Scientist: The target is a ribokinase-family sugar/nucleoside kinase from Pseudomonadota: MTNDKYDFDKEVNITLSQAKMAILMEICTKIARFGLAPEEEHVLREIESAAESEIDFIFDPDYKSMMESIRSKLRAELDL

The starting antibody Fv, with VH and VL each numbered sequentially, is: VH: EVQLVESGGGLVQPGGSLRLSCAASGFYLEVLRMHWVRQATGKGLEWVSGISFLGFIYYPDSVKGRFTISRENAKNSLYLQMNSLRAGDTAVYYCARLIHKSKRPSPVRHVWGQGTTVTVSS VL: DIQMTQSPSTLSASVGDRVTITCRASQSISDDLAWYQQKPGKAPKLLIYKASSLLSGVPSRFSGSGSGTEFTLTISSLQPDDFATYYCKQSRVLDTFGQGTKVEIK

Predicted starting complex, target first:
Amino acid sequence: MTNDKYDFDKEVNITLSQAKMAILMEICTKIARFGLAPEEEHVLREIESAAESEIDFIFDPDYKSMMESIRSKLRAELDL
Amino acid sequence: EVQLVESGGGLVQPGGSLRLSCAASGFYLEVLRMHWVRQATGKGLEWVSGISFLGFIYYPDSVKGRFTISRENAKNSLYLQMNSLRAGDTAVYYCARLIHKSKRPSPVRHVWGQGTTVTVSS
Amino acid sequence: DIQMTQSPSTLSASVGDRVTITCRASQSISDDLAWYQQKPGKAPKLLIYKASSLLSGVPSRFSGSGSGTEFTLTISSLQPDDFATYYCKQSRVLDTFGQGTKVEIK
């Protein structure tokens, strides 16, 4: 989709570690509890599909303790 | 050890209801895409429902409006509420963890339960 | 819903034969296609994912090919353990299984 000023379909790339992607997915889960507009849901489904292919440790039986370690390390790096 | 164990199958009359349960162990069900798949005796596999990490719920037209998938994260369990049952719903129902778009699938990413039998008969 | 059509429905073969099973999608599914093996009384077992990637522990005589709407599972030299029913499954839009192909002894 474009107009005279912008190409809204221009792709943008960002890089997140697996750890940050997992935190992002947990953030999205909180938001989705309250319902989403159809276009918001569409975008989150695309993000979720990509995340499923890229987070290795999501299948691990220790996932929750790994997430606790990840969050604790990140808080320490942010001096929290 | 990674396992999925279905329960709750049985004999039910047409128009009746039944609730299937699936207990998962060895992984957190709440952060993965989970599915119900059924198979009638001597017939092929039919996908019946899915629920994603974010809680998006999916049904084929054949069960939409009659079946409800849900999960209970505290019990690491998946459910299928089946209402308005018909003879055509008679099948073995499998709980499954399937990864469709992964670049790195492994045996632990694709897990099936042993199934629970639902019979819809007068 | 995307329809998946397998052919043939039944295939008679002998040990050592090269076996080919095809699956067609009603619309493009890119390479979001998996192949499963199922033996009577057992849950299905994944063989191939992403159309052509062999799951670890699956014998190398199994191979998959295709993209878009047409896909093929090949068993290069059929073994006694390979007599089973095979299903394709798309995962591009929801999930849909083919109707199955039974490979039985000639």

None of these binders has been made or tested; all structures and binding effects are predictions.

Does VH p.Val31Thr/p.Tyr58Thr/p.Ser102Gly reduce binding to the target?

Colleague: Yes, it reduces predicted binding, so the starting design remains the parent. VH Val31 rests against target Ile58 and Tyr63, and VH Tyr58 lies against target Arg45 and hydrogen-bonds to it. The threonines keep only glancing contacts, while VH position 102 grazes target Ser53 either way. Lost packing is a likely cause, but no single mutation can be blamed.

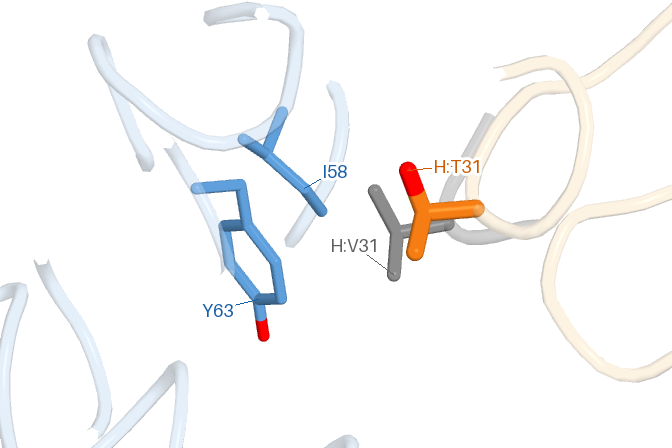
VH p.Val31Thr near target Ile58 and Tyr63, with the old side chain gray, the new one orange and target residues blue. Here and below, any dashes link polar atoms that lie close in one sampled model; the text goes by what most predictions agree on, which may be fewer bonds.

Scientist: Is binding enhanced by VH p.Arg109Val?

Colleague: No, it is predicted to be diminished. The arginine forms a salt bridge with target Asp56 and leans on target Phe59. Valine, short and uncharged, only brushes that ring, and VH Tyr28, Val31 and Leu32 also lose some packing.

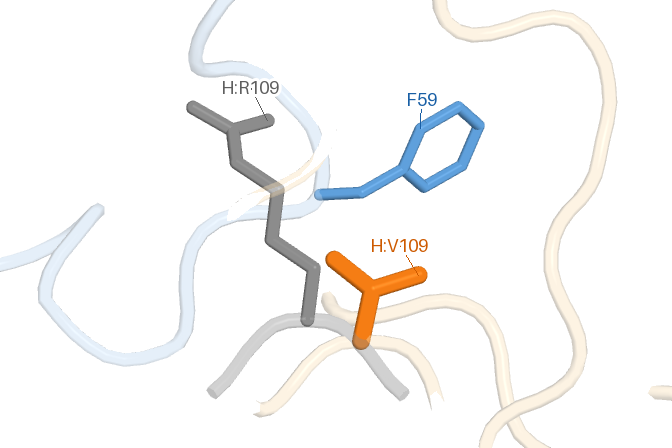
VH p.Arg109Val near target Phe59, with the old binder laid onto the new pose.

Scientist: Good or bad for binding: VH p.Arg33His?

Colleague: Bad, in the prediction. The arginine makes salt bridges with target Glu48 and Glu52. Histidine still touches the first and hydrogen-bonds to the second, but it is mostly neutral, which probably suits this acidic patch less well.

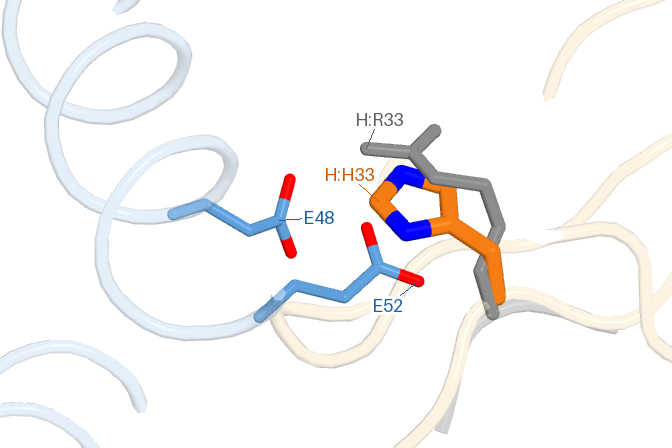
VH p.Arg33His beside target Glu48 and Glu52.

Scientist: I'm deciding whether to order VH p.Val31Thr/p.Arg33Tyr. Does it bind better or worse than the parent?

Colleague: Far worse; predicted binding drops sharply. The mutant has no reliable docked position, so its contacts are unknown. Giving up both the valine's nonpolar packing and the arginine's charge may be too costly, though their effects can't be separated.

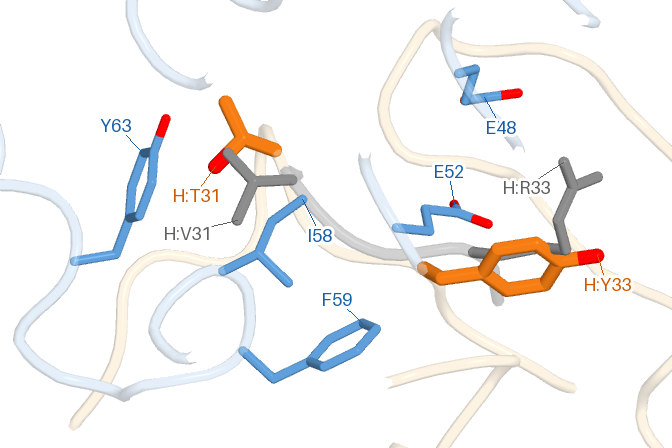
VH p.Val31Thr/p.Arg33Tyr with target Glu48, Glu52, Ile58, Phe59 and Tyr63.

Scientist: Does VH p.Leu54Gln reduce binding?

Colleague: Yes, the predicted loss is large. This CDR-H2 leucine nestles among target Met25, Cys28, Thr29, Leu44 and Glu48, with a backbone hydrogen bond to that glutamate. With glutamine, the binder can't be placed with confidence. I infer that a polar amide is a poor match for this largely nonpolar pocket between helices.

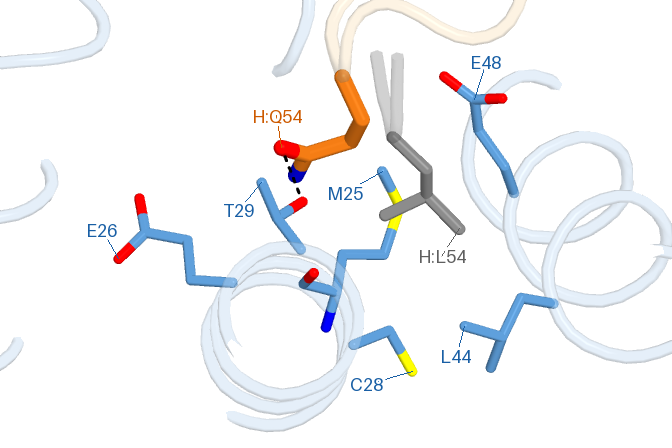
VH p.Leu54Gln among target Met25, Cys28, Thr29, Leu44 and Glu48.

Scientist: Is binding enhanced by VH p.Leu32Ile/p.Ser102Tyr?

Colleague: Yes, predicted binding is enhanced, and this mutant becomes the parent. VH Ile32 keeps the leucine's contacts with target Ile58 and Phe59. VH Tyr102 presses against target Ser53 and Phe59, where serine only grazed the former. The added aromatic surface may outweigh a lost salt bridge between VH Arg109 and target Asp56, but neither mutation is seen alone.

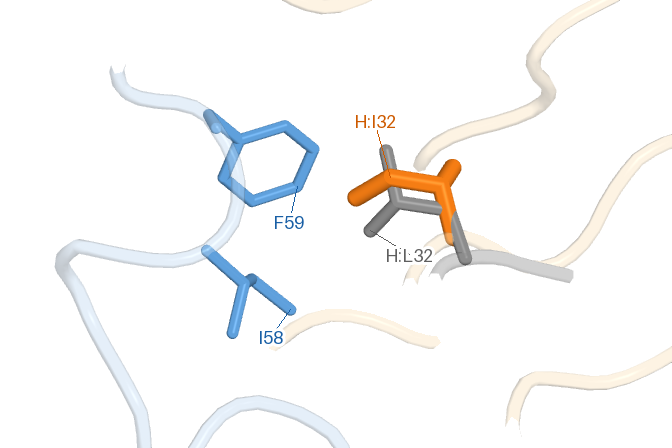
VH p.Leu32Ile beside target Ile58 and Phe59.

Scientist: Good or bad for binding: VH p.Arg104Tyr?

Colleague: Neither good nor bad, as modelled, so the parent stays. This CDR-H3 arginine pairs with target Asp56, whereas tyrosine just skims target Ser53 and Asp56. The salt bridge seems to contribute little.

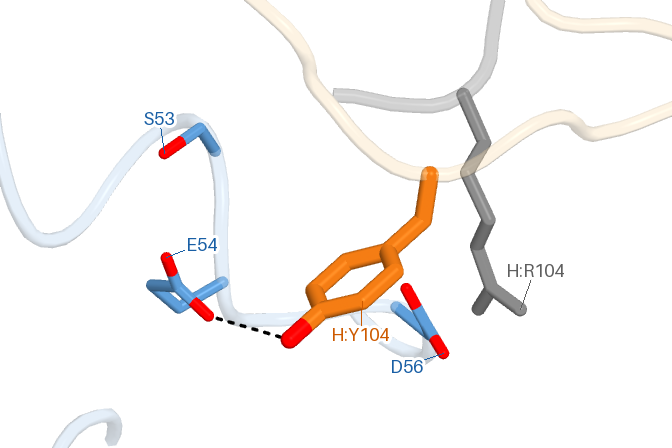
VH p.Arg104Tyr near target Ser53, Glu54 and Asp56.

Scientist: If I order VH p.Tyr28Thr, should I expect better or worse binding than the parent's?

Colleague: Worse; computed binding drops. Both side chains sit in CDR-H1 against target Tyr63 and Lys64, so the contacts don't explain the loss. Perhaps the larger ring covers them more fully.

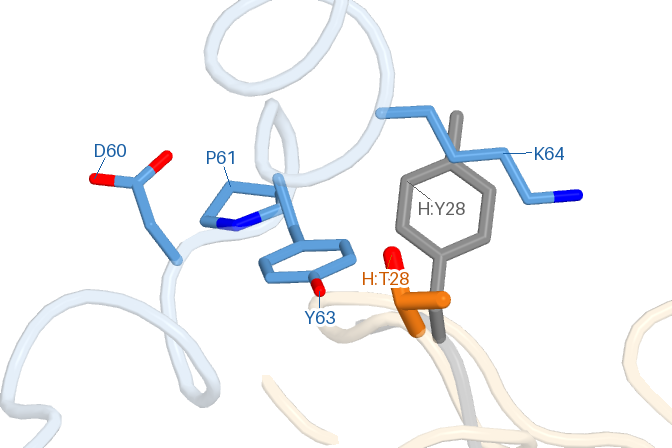
VH p.Tyr28Thr with target Asp60, Pro61, Tyr63 and Lys64.

Scientist: Does VH p.Leu54Ser reduce binding?

Colleague: Yes, it greatly reduces predicted binding, and no dependable bound arrangement emerges. Serine is small and polar, so it probably can't replace the leucine's packing in the pocket around target Met25 and Leu44.

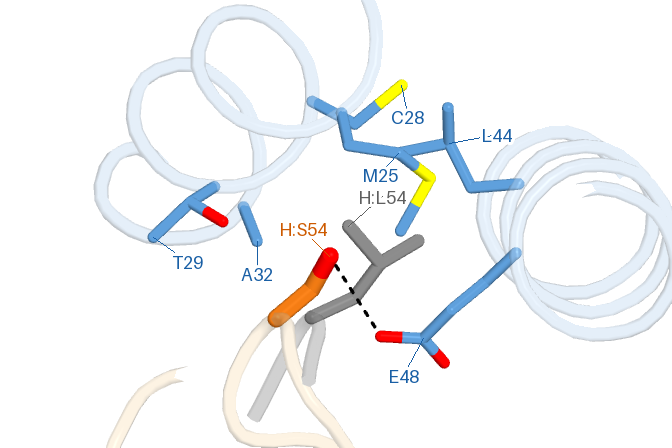
VH p.Leu54Ser among target Met25, Cys28, Thr29, Ala32, Leu44 and Glu48.

Scientist: Is binding enhanced by VH p.Tyr58Asp?

Colleague: Yes, it is enhanced in the prediction, and the mutation joins the parent. The tyrosine's hydrogen bond and packing with target Arg45 give way to a salt bridge, so charge pairing is the likely benefit. The gain comes even though VH Arg33 loses its salt bridge to target Glu52 and ends up near the like charge of target Arg45.

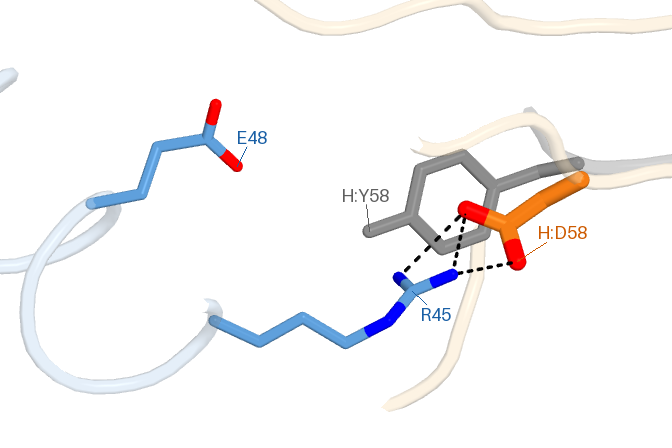
VH p.Tyr58Asp beside target Arg45 and Glu48.

Scientist: Good or bad for binding on this new parent: VH p.Arg104Tyr?

Colleague: Again neither, by prediction, and it isn't kept. Here the arginine has no consistent partner, while tyrosine lies against target Glu54 and hydrogen-bonds to it. A new contact need not bring a net gain.

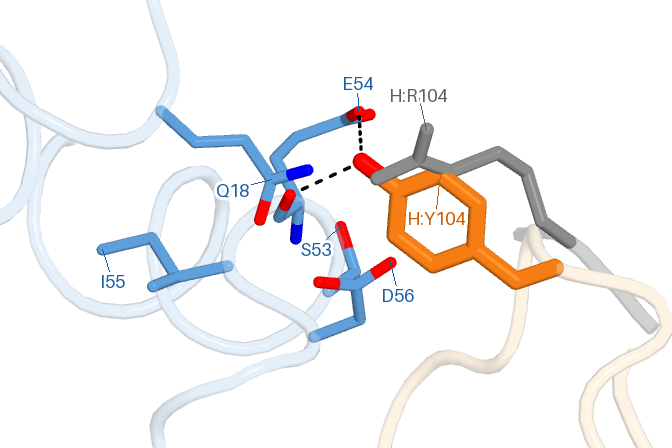
VH p.Arg104Tyr near target Gln18, Ser53, Glu54, Ile55 and Asp56.

Scientist: I'm considering ordering VH p.Val108Gly. Does it bind better or worse than the parent?

Colleague: Neither; predicted binding is about the same, and the parent stands. Neither valine nor glycine steadily engages the target from this CDR-H3 position. Neighbouring VH Arg109 regains its salt bridge with target Asp56, without evident benefit.

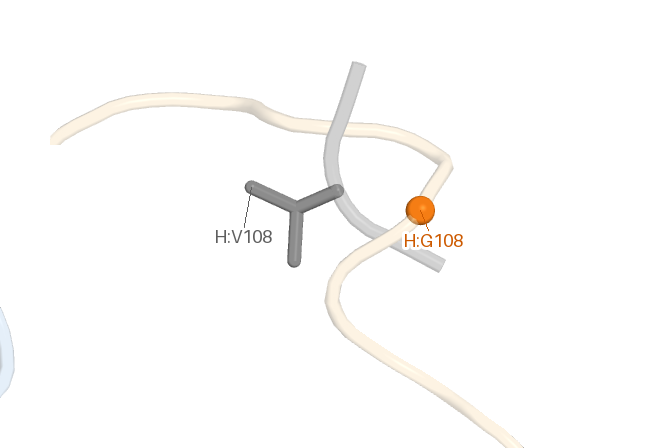
VH p.Val108Gly, with no target residue close enough to be drawn.

Scientist: Does VH p.Gly26Ser reduce binding?

Colleague: No, modelled binding holds, and the parent is unchanged. Glycine and serine both just skirt the target loop of Phe59, Asp60 and Pro61, so this edge of CDR-H1 appears to have room for a small side chain. Elsewhere, VH Arg104 replaces VH Lys103 in a salt bridge with target Glu54.

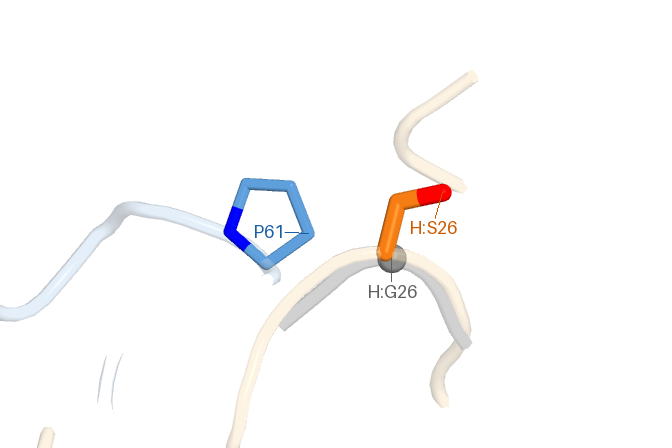
VH p.Gly26Ser near target Pro61.

Scientist: Is binding enhanced by VH p.Leu54Phe?

Colleague: No, it is predicted to be essentially unaltered, so leucine stays. Phenylalanine meets the same pocket residues and keeps the backbone hydrogen bond to target Glu48, while VH Phe56 picks up target Ala32. Set beside glutamine and serine, this suggests that the pocket needs hydrophobic bulk but allows some variety of shape.

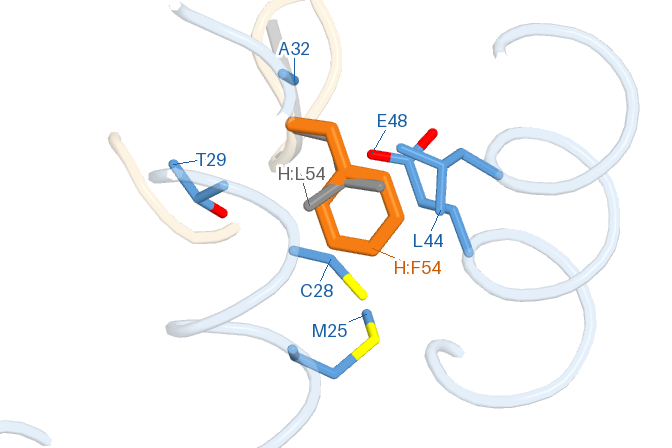
VH p.Leu54Phe among target Met25, Cys28, Thr29, Ala32, Leu44 and Glu48.

Scientist: Good or bad for binding: VH p.Gly26Ser/p.Phe53Arg/p.Ile99Thr?

Colleague: Good, as computed, and all three pass into the parent. VH Arg53 keeps the phenylalanine's packing against target Met25 and trades a backbone hydrogen bond to target Glu48 for a hydrogen bond to target Tyr63. Arginine can serve this way because its long nonpolar stem ends in a polar tip.

VH Ser26 stays peripheral, and VH Thr99 gives up the isoleucine's contact with target Phe59. Meanwhile VH Ile32 gains packing with target Glu52, and VH Phe56 with target Glu48. The serine made little difference alone, but the credit can't be divided further.

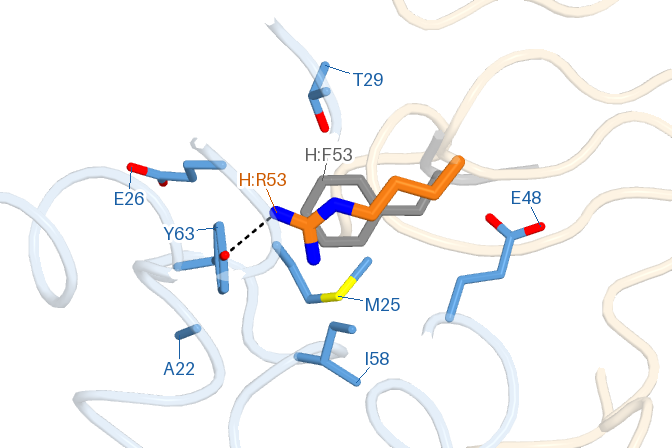
VH p.Phe53Arg with nearby target residues, including Met25, Glu48, Ile58 and Tyr63.

Scientist: Suppose I order VH p.Ser52Lys. Does it bind better or worse than the parent?

Colleague: Worse; binding is expected to drop. The serine hydrogen-bonds to target Glu48. Lysine might seem a natural partner for that acid, but it merely lies against it and brings a positive charge close to target Arg45. VH Leu54 also loses touch with target Met25. Repulsion and crowding plausibly outweigh the contacts gained elsewhere.

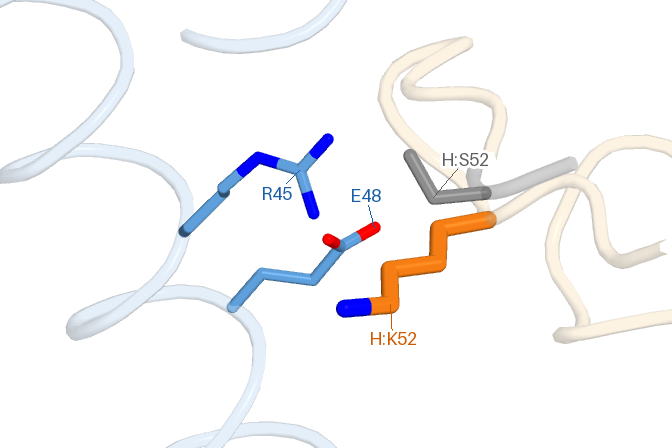
VH p.Ser52Lys beside target Arg45 and Glu48.

Scientist: Does VH p.Pro107Ala/p.Val108Gly reduce binding?

Colleague: No, predicted binding holds, though neither mutation is kept. The original residues make no lasting target contact, and their replacements only brush target Phe59. VH Lys101 gains a hydrogen bond to the backbone of target Glu52, with little apparent effect.

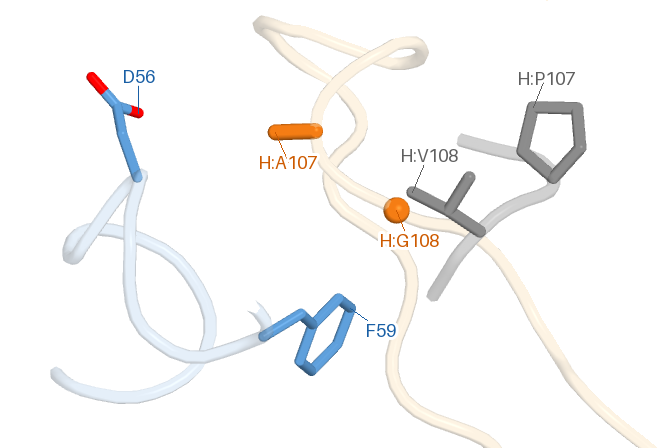
VH p.Pro107Ala/p.Val108Gly near target Asp56 and Phe59.

Scientist: Is binding enhanced by VH p.Ile57Leu/p.Asp58Glu?

Colleague: No, modelled binding is diminished. VH Glu58 preserves the salt bridge with target Arg45, while VH Leu57 loses the isoleucine's faint contact there. Target Glu48 loses its packing with VH Phe56 and its hydrogen bond from the VH Leu54 backbone, though it gains one from the VH Arg53 backbone. The longer acid may shift the loop, but either mutation could be responsible.

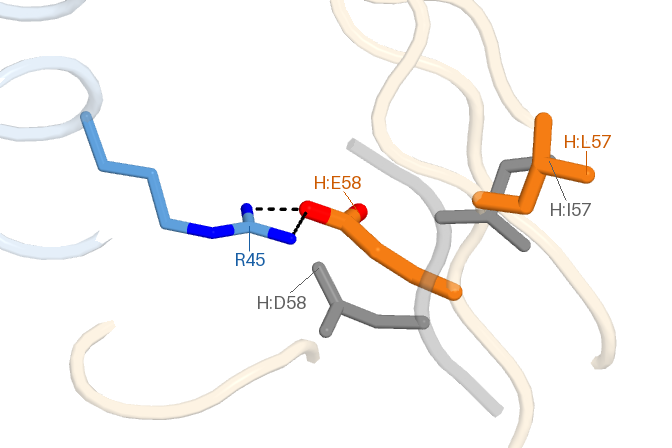
VH p.Ile57Leu/p.Asp58Glu beside target Arg45.

Scientist: Which design comes out best overall?

Colleague: The one carrying VH p.Gly26Ser/p.Leu32Ile/p.Phe53Arg/p.Tyr58Asp/p.Ile99Thr/p.Ser102Tyr, with VL unchanged. It is predicted to bind far better than the starting design, through a confidently modelled interface. Its sequence is: VH: EVQLVESGGGLVQPGGSLRLSCAASSFYLEVIRMHWVRQATGKGLEWVSGISRLGFIDYPDSVKGRFTISRENAKNSLYLQMNSLRAGDTAVYYCARLTHKYKRPSPVRHVWGQGTTVTVSS VL: DIQMTQSPSTLSASVGDRVTITCRASQSISDDLAWYQQKPGKAPKLLIYKASSLLSGVPSRFSGSGSGTEFTLTISSLQPDDFATYYCKQSRVLDTFGQGTKVEIK

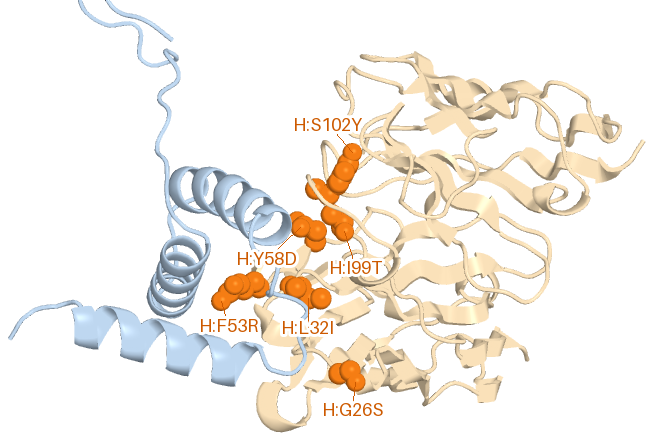
The final complex, with the target pale blue, the binder pale orange and the side chains that differ from the start as orange spheres.

Scientist: So what does this target want from a binder?

Colleague: The predictions favor an interface carried by VH and anchored in CDR-H2. There, VH position 54 needs a bulky hydrophobic residue, leucine or phenylalanine, for the pocket around target Met25 and Leu44, with VH Phe56 packed alongside. A small hydrogen-bonding serine at VH 52 suits target Glu48, and aspartate at VH 58 complements target Arg45. VH Arg53 reaches target Met25 and Tyr63, though like VH Ile32 and Tyr102 it is supported only in combination.

Across the target stretch from Ile58 to Lys64, they favor tyrosine at VH 28 and nonpolar side chains at VH 31 and 32. They also favor keeping arginine at VH 33 and 109, near target Glu52, even though these residues' salt bridges don't persist. VH 26, 104, 107 and 108 tolerate the mutations tried.

The things to avoid are a polar residue at VH 54, a long positive side chain at VH 52, and shrinking VH 28 or 109.